# Designing a minibinder for an Actinomycetes ketosteroid isomerase-related protein

The target is a ketosteroid isomerase-related protein from Actinomycetes, or possibly one domain of it.

Target sequence: MIRTSAATVHTYLTIVGTPGSDEDDLRGVLAPDVVYIEHPSPMSPHGRTHGREEMVAGFLAGKDLLKDQHVEVLQLVVDGDRVAAQSTWTGVVVHDVGALRAGTRLTAHMAGFFTVRDGLVTRHETYDCYEPFPLAPPRAS

Starting binder sequence: GFSAHFFYYLLLKDYFEKNRERLSKMSEEELDKVAEKLFEEIIKKYGVNMKKDFLEAFEIVKNQ

The two are predicted to dock like this:
Amino acid sequence: MIRTSAATVHTYLTIVGTPGSDEDDLRGVLAPDVVYIEHPSPMSPHGRTHGREEMVAGFLAGKDLLKDQHVEVLQLVVDGDRVAAQSTWTGVVVHDVGALRAGTRLTAHMAGFFTVRDGLVTRHETYDCYEPFPLAPPRAS
Amino acid sequence: GFSAHFFYYLLLKDYFEKNRERLSKMSEEELDKVAEKLFEEIIKKYGVNMKKDFLEAFEIVKNQ
Repeated sequence: MIRTSAATVHTYLTIVGTPGSDEDDLRGVLAPDVVYIEHPSPMSPHGRTHGREEMVAGFLAGKDLLKDQHVEVLQLVVDGDRVAAQSTWTGVVVHDVGALRAGTRLTAHMAGFFTVRDGLVTRHETYDCYEPFPLAPPRAS
Repeated sequence: GFSAHFFYYLLLKDYFEKNRERLSKMSEEELDKVAEKLFEEIIKKYGVNMKKDFLEAFEIVKNQ
């Protein structure tokens, strides 16, 4: 039985914060030809577009660089194979990254737009609004 | 979520700020070698291997 568009998107959004999740869990909800589109933000001033393998690479990198990742899905709006999602993401940085200190909690408020086919995400287009976070002065050790 | 571009941007901005005088004297070829070396060092230290995102961030920071 093929999962619903809503269930597919909910699973996709929450995988990163699910204890024990791995790349097979992510690949299990991604179409081979999936496209990910991130619109510009201060965090990514030109935006970006990724295919399936880049999405998997980003997921794995995120697991190495962040702990306590969590996604809360606030609402889903569904029209057939199309889904709009309002969600939040949080994660705690585990390494110093330039002026960003280990232990900093990052929060993003996300508006996502999806297409689902056969229980798989074929398109994820996102507008990510990060809350401000502190950057350390230059004398970090 | 996680953004490889953001990760690389922060690392590279910090690197360029700490090494600005030395890097400003380098040719384009020398900067390409710096980029190659940094990308490999970041893979070794952090496990992040997203070359396209790295190169885009490097170009942005280099031109700031």

None of these binders has been made or assayed, so all structures and outcomes are computed predictions.

## Mutant 1: M50Q

What happens when the binder's loop residue M50 becomes glutamine?

Result: Predicted binding is reduced. M50 rests against target helix residues A57 and G58, while Q50 touches A57 and A61 and hydrogen bonds to the A57 backbone. Binder K52 gains a salt bridge to target E54, but binder Y46, V48 and D53 lose interactions, which may outweigh the gains. The starting design remains the current lead.

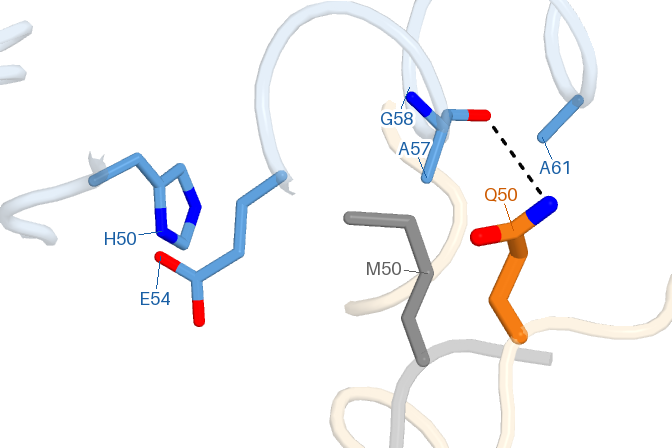
M50Q beside target E54, A57, G58 and A61, with the old side chain gray, the new one orange and target residues blue. Only one of the repeated predictions is pictured each time, with dashes for its possible hydrogen bonds; a bond that most other predictions lack is treated as absent in the text.

## Mutant 2: F7K+Y46R

How does the binder fare with positive charges in place of aromatic F7 and Y46?

Result: It is a far poorer predicted binder, and the mutant is dropped. In the current lead, F7 contacts target L65 and V97, while Y46 contacts target L65 and H95 and hydrogen bonds to the D96 backbone. The mutant cannot be placed reliably on the target. Charges plausibly suit this largely nonpolar patch badly, though the pair does not separate the replacements.

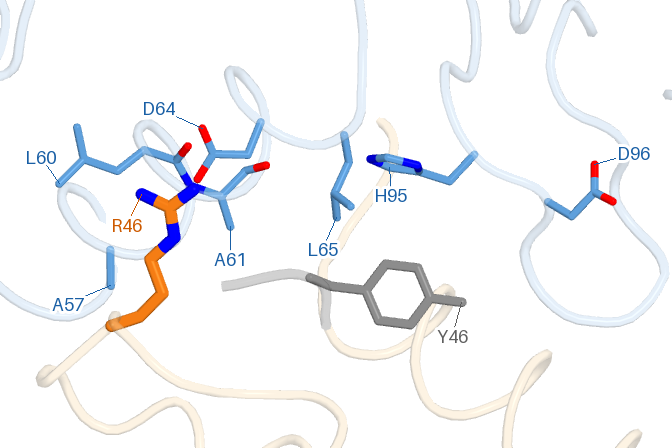
Y46R, overlaid on the earlier design's pose, near target D64, L65, H95 and D96.

## Mutant 3: G1I+V48F

What is the effect of larger hydrophobic residues at binder loop positions 1 and 48?

Result: The predicted effect is negative. I1 keeps glycine's backbone hydrogen bond to target Y130, adds another to D128 and reaches W89 and M110. F48 meets target A61 and L65, as valine does. Binder K52 gains a salt bridge to target E54, while binder Y46 loses target L65. These contacts do not clearly explain the decline, and neither replacement is kept.

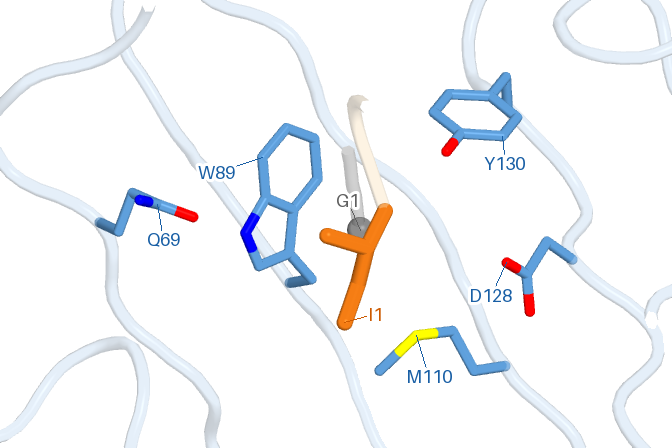
G1I among target W89, M110, D128 and Y130.

## Mutant 4: H5Y+Y46D

What follows when the binder gains a tyrosine at position 5 and trades Y46 for aspartate?

Result: The mutant is inferior by the score and is set aside. Y5 touches target M43 and P45 in place of histidine's S44. D46 holds no lasting contact, giving up target L65, H95 and D96, and binder V48 also loses L65. Uncovering this patch is a likely cost, although H5Y may contribute.

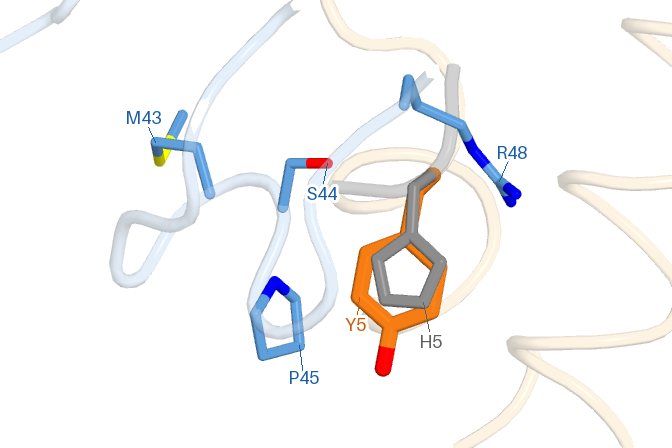
H5Y near target M43, S44, P45 and R48.

## Mutant 5: F6P+M50K

How do proline at binder position 6 and lysine at 50 affect the complex?

Result: They are predicted to destabilize it greatly, so the current lead stands. F6 normally lies against target M43, L100 and F133, and M50 against target A57 and G58, but the mutant has no trustworthy bound model. Proline may disrupt the binder's first helix, and lysine may fit its nonpolar surroundings poorly.

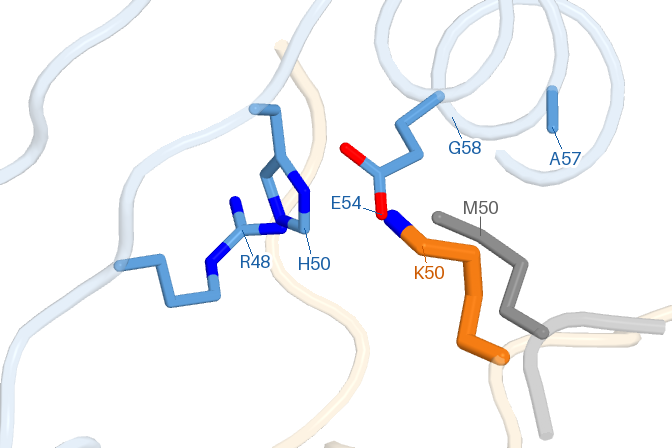
M50K with target E54, A57 and G58.

## Mutant 6: L10W

What does tryptophan do in place of L10 in the binder's first helix?

Result: It makes a poorer predicted binder, and leucine stays. L10 contacts target V97 and L100, whereas W10 lies against M43, F133 and L135. The large ring apparently cannot occupy leucine's spot beside V97, and its new partners do not seem to compensate.

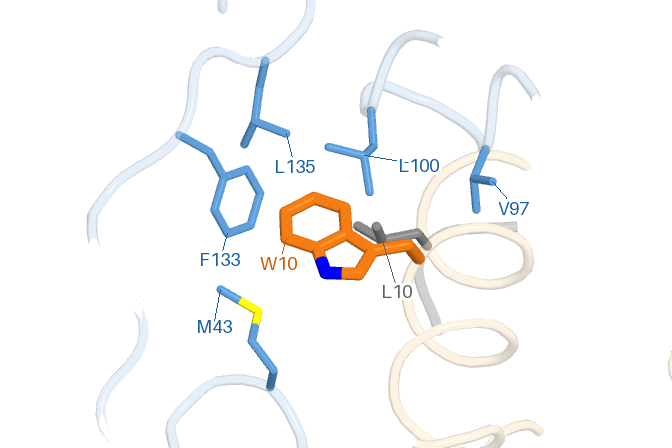
L10W among target M43, V97, L100, F133 and L135.

## Mutant 7: Y46R

What happens when arginine replaces Y46 in the binder's second helix, with F7 left intact?

Result: Predicted binding is sharply reduced, and Y46 is retained. No dependable bound arrangement emerges. Arginine probably cannot reproduce the ring's fit against target L65 and H95 along with the bond to the D96 backbone. This replacement alone could account for mutant 2, leaving the effect of F7K unknown.

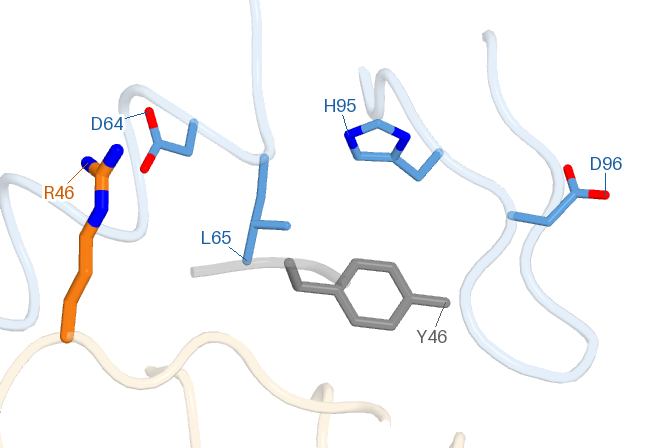
Y46R, superimposed on the earlier design's pose, beside target D64, L65, H95 and D96.

## Mutant 8: L10M+D53H

How does methionine at binder position 10 combine with histidine at 53, in the third helix?

Result: The pair has a negative predicted effect and is discarded. M10 only grazes target V97 and L100, where leucine sits firmly. H53 still hydrogen bonds to target H50 but lacks aspartate's salt bridge to R48. Looser packing, the lost charge pair or both could be responsible.

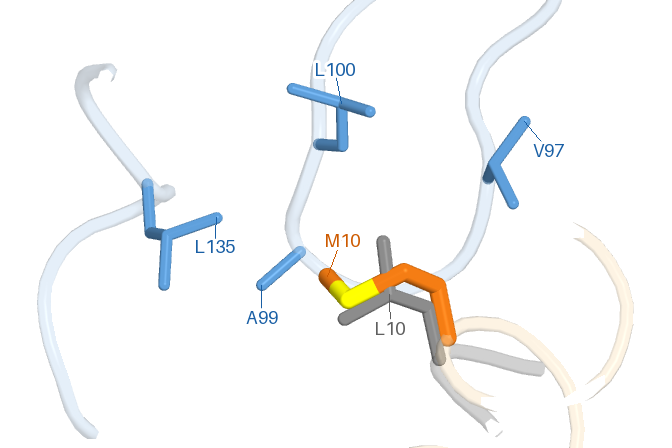
L10M near target V97, A99, L100 and L135.

## Mutant 9: L10I+E17V

What comes of placing beta-branched residues at positions 10 and 17 of the binder's first helix?

Result: Predicted binding is improved, and this mutant becomes the current lead. I10 keeps target V97 but not L100, and position 17 has no stable target contact before or after. Binder E56 gains a salt bridge to target R48, while binder Y46 loses target H95. The bridge may help, but neither replacement can be credited alone.

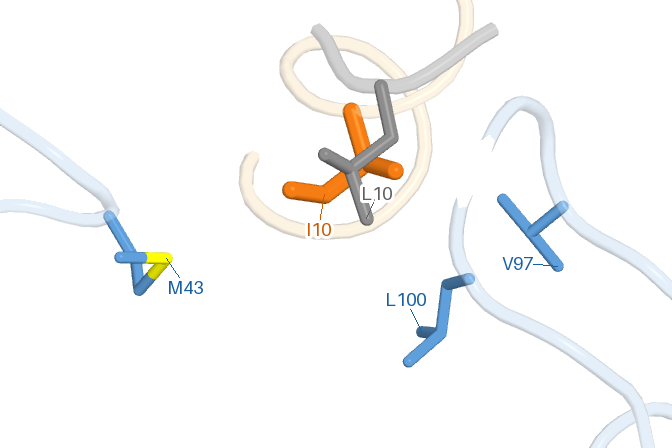
L10I beside target M43, V97 and L100.

## Mutant 10: F7Y+D14L+K52H

How does the binder respond to tyrosine at 7, leucine at 14 and histidine at 52?

Result: The mutant is far inferior by the score and goes no further. In the current lead, F7 contacts target L65 and V97, D14 meets target G98, and K52 brushes target E54. The mutant's placement is too uncertain to compare contacts. A hydroxyl in the nonpolar surroundings of position 7 is one possible cause.

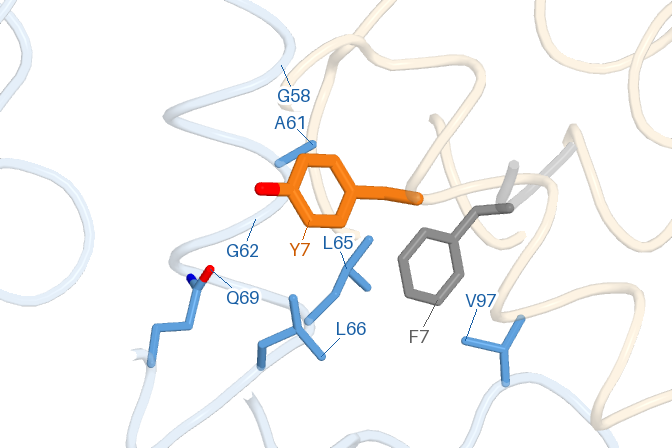
F7Y with target L65, L66 and V97.

## Mutant 11: L11I+K52E+I60A

What if a charge reversal at binder position 52 accompanies isoleucine at 11 and alanine at 60?

Result: Together they are predicted to stabilize the complex, and all enter the current lead. Where K52 only skims target E54, E52 forms a salt bridge with target R48, a plausible benefit despite the like charge of nearby E54. I11 preserves contact with target V97. The smaller A60 keeps target P45 but gives up H46.

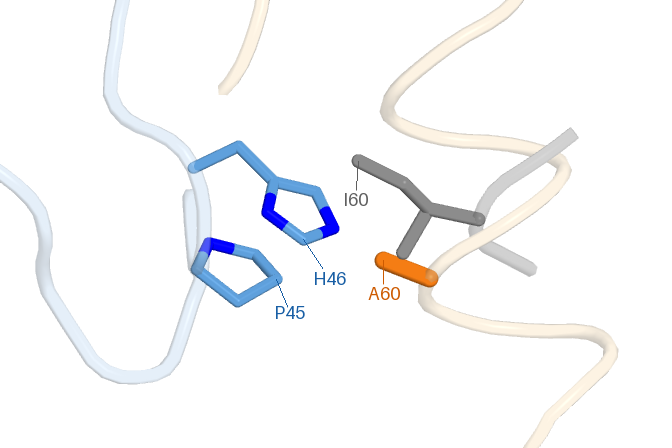
I60A next to target P45 and H46.

## Mutant 12: I11N+E52R+E56Y

What is the effect of asparagine at binder position 11, with arginine and tyrosine replacing E52 and E56?

Result: The predicted effect is strongly negative, leaving the current lead in place. No convincing complex is obtained. The replacements remove a hydrophobic partner of target V97 and glutamates that pair with target R48. Arginine might also repel R48, but the individual costs are unresolved.

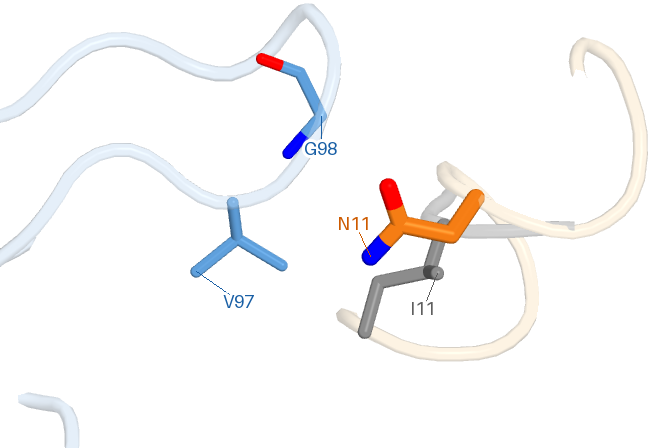
I11N beside target V97 and G98.

## Mutant 13: E56I

What happens when only E56, in the binder's third helix, becomes isoleucine?

Result: Predicted binding is essentially unchanged, and the current lead keeps E56. I56 still leans on target R48 without the salt bridge, and binder I10 gains contact with target M43. This bridge seems dispensable, perhaps because binder E52 and D53 already pair with R48.

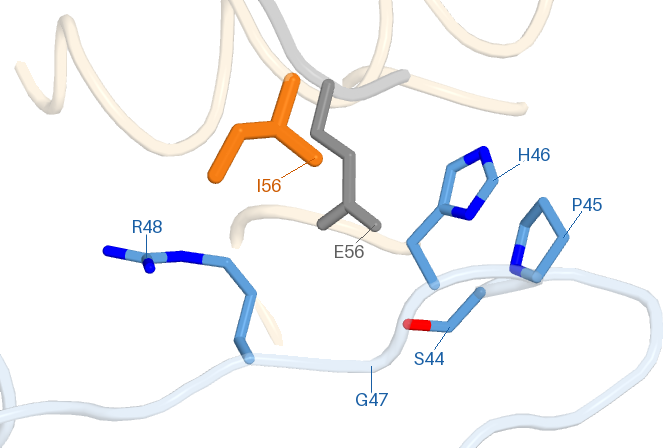
E56I near target S44, P45, G47 and R48.

## Mutant 14: F6L+D53G+E56I

How does E56I fare alongside leucine at binder position 6 and glycine at 53?

Result: This is a poorer predicted binder, and it is not adopted. L6 keeps target M43 but trades F133 for Y130. G53 loses aspartate's bonds to target R48 and H50, and I56 cannot form a salt bridge, although binder H5 gains hydrogen bonds to target E38 and R48. Since E56I alone is neutral, suspicion falls on the other replacements or the combination.

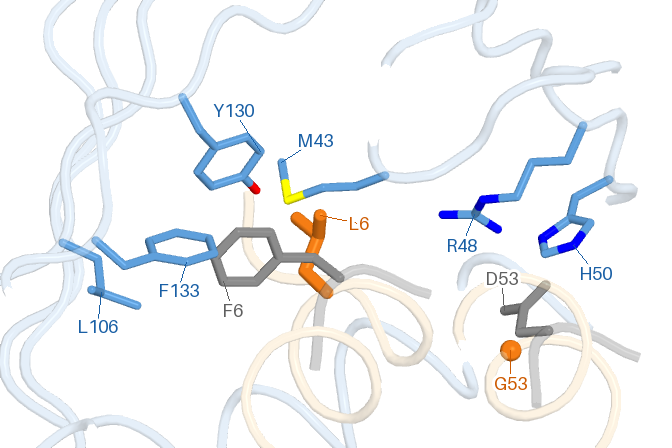
F6L and D53G with target M43, R48, H50, Y130 and F133.

## Mutant 15: G1R+D14Q+E56S

What follows from arginine at the binder's first position, glutamine at 14 and serine at 56?

Result: The mutant is superior by the score and takes over as the current lead. R1 retains the backbone hydrogen bond to target Y130, while its side chain reaches Y36 and W89 and hydrogen bonds to H124. Q14 meets target G98 as aspartate does, and S56 gives up the salt bridge to target R48. Arginine suits aromatic neighbors, which may contribute, but its effect is not isolated.

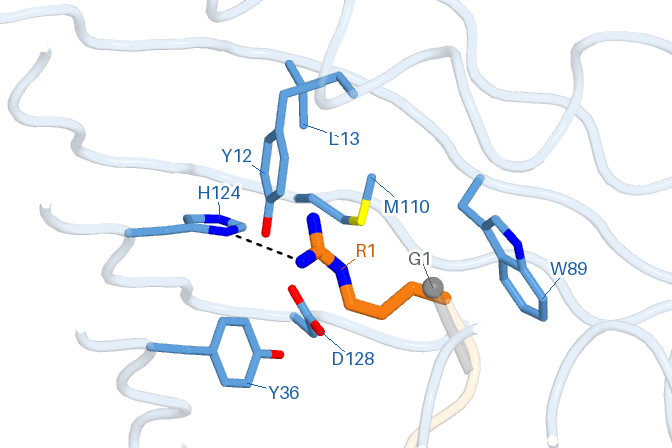
G1R among target Y36, W89 and H124.

## Mutant 16: F6M

What does flexible methionine do in place of the binder's F6 ring?

Result: It gives a better predicted binder and joins the current lead. M6 keeps target M43, Y130 and F133 but lets go of L106. Binder I10 gains target L100, while binder R1 loses its hydrogen bond to target H124. An unbranched side chain may let the first helix settle more comfortably into this hydrophobic patch.

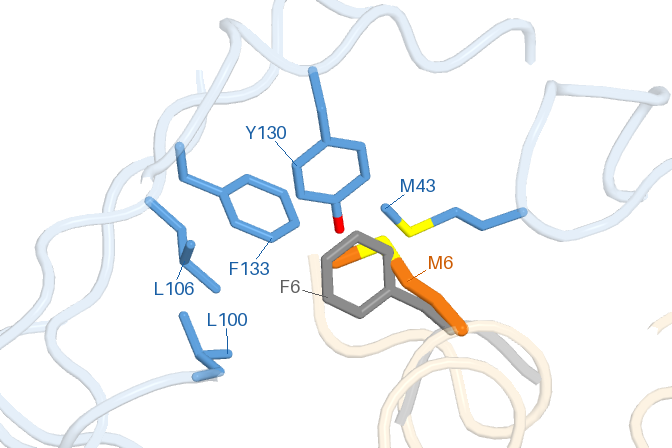
F6M among target M43, L100, L106, Y130 and F133.

## Mutant 17: I11L+S56E

What happens when binder positions 11 and 56 return to their starting residues?

Result: Predicted binding is greatly reduced, and both replacements are rejected. Position 11 still contacts target V97, and position 56 still only grazes target R48, so local contacts do not explain the drop. Binder F2, however, moves from target G58, A61 and G62 to W89, L100 and L106. Earlier leads carry both L11 and E56, suggesting that their effect depends on the surrounding sequence.

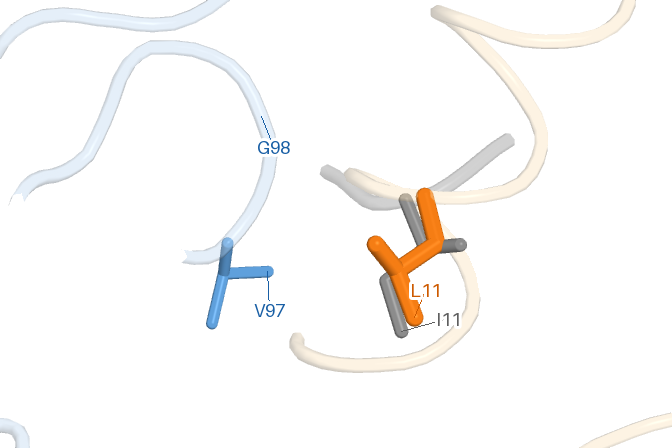
I11L beside target V97 and G98.

## The final design

The best design is mutant 16, which carries G1R+F6M+L10I+L11I+D14Q+E17V+K52E+E56S+I60A. It is a far better predicted binder than the starting design, and its interface is modelled with confidence.

Final binder sequence: RFSAHMFYYIILKQYFVKNRERLSKMSEEELDKVAEKLFEEIIKKYGVNMKEDFLSAFEAVKNQ

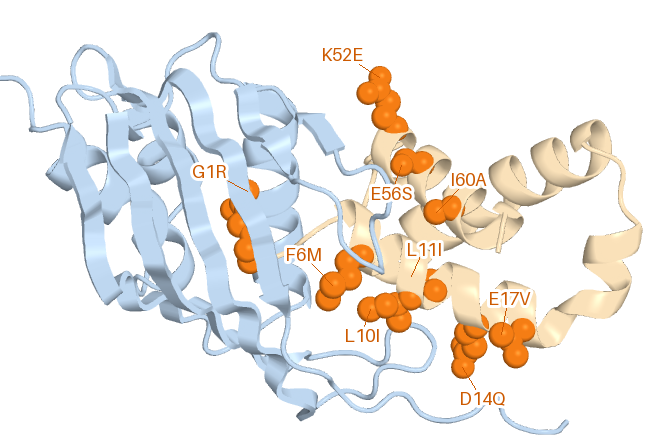
The whole final complex, with the target pale blue, the binder pale orange and side chains that differ from the start as orange spheres.

## What this target wants from a binder

The predictions favor a hydrophobic face on and beside the binder's first helix. Binder F2 and F7 cover the area around target L65, flexible M6 meets target M43, Y130 and F133, and compact I10 and I11 meet target V97. Binder Y46 adds a ring against L65 and a hydrogen bond to the target's D96 backbone, while nonpolar V48 and M50 line the target helix around A57 and A61.

At the polar edge, the favored designs place acidic E52 and D53 against target R48, with D53 also bonding to target H50. Binder position 56 needs no charge, and position 1 accommodates arginine while keeping its backbone bond to target Y130.

Single replacements argue against arginine at binder position 46, tryptophan at 10 and glutamine at 50. With less certainty, because the replacements come in groups, the predictions also disfavor proline at 6, more polar residues at 7 or 11, aspartate at 46, loss of D53, and restoring L11 and E56 together in the final design.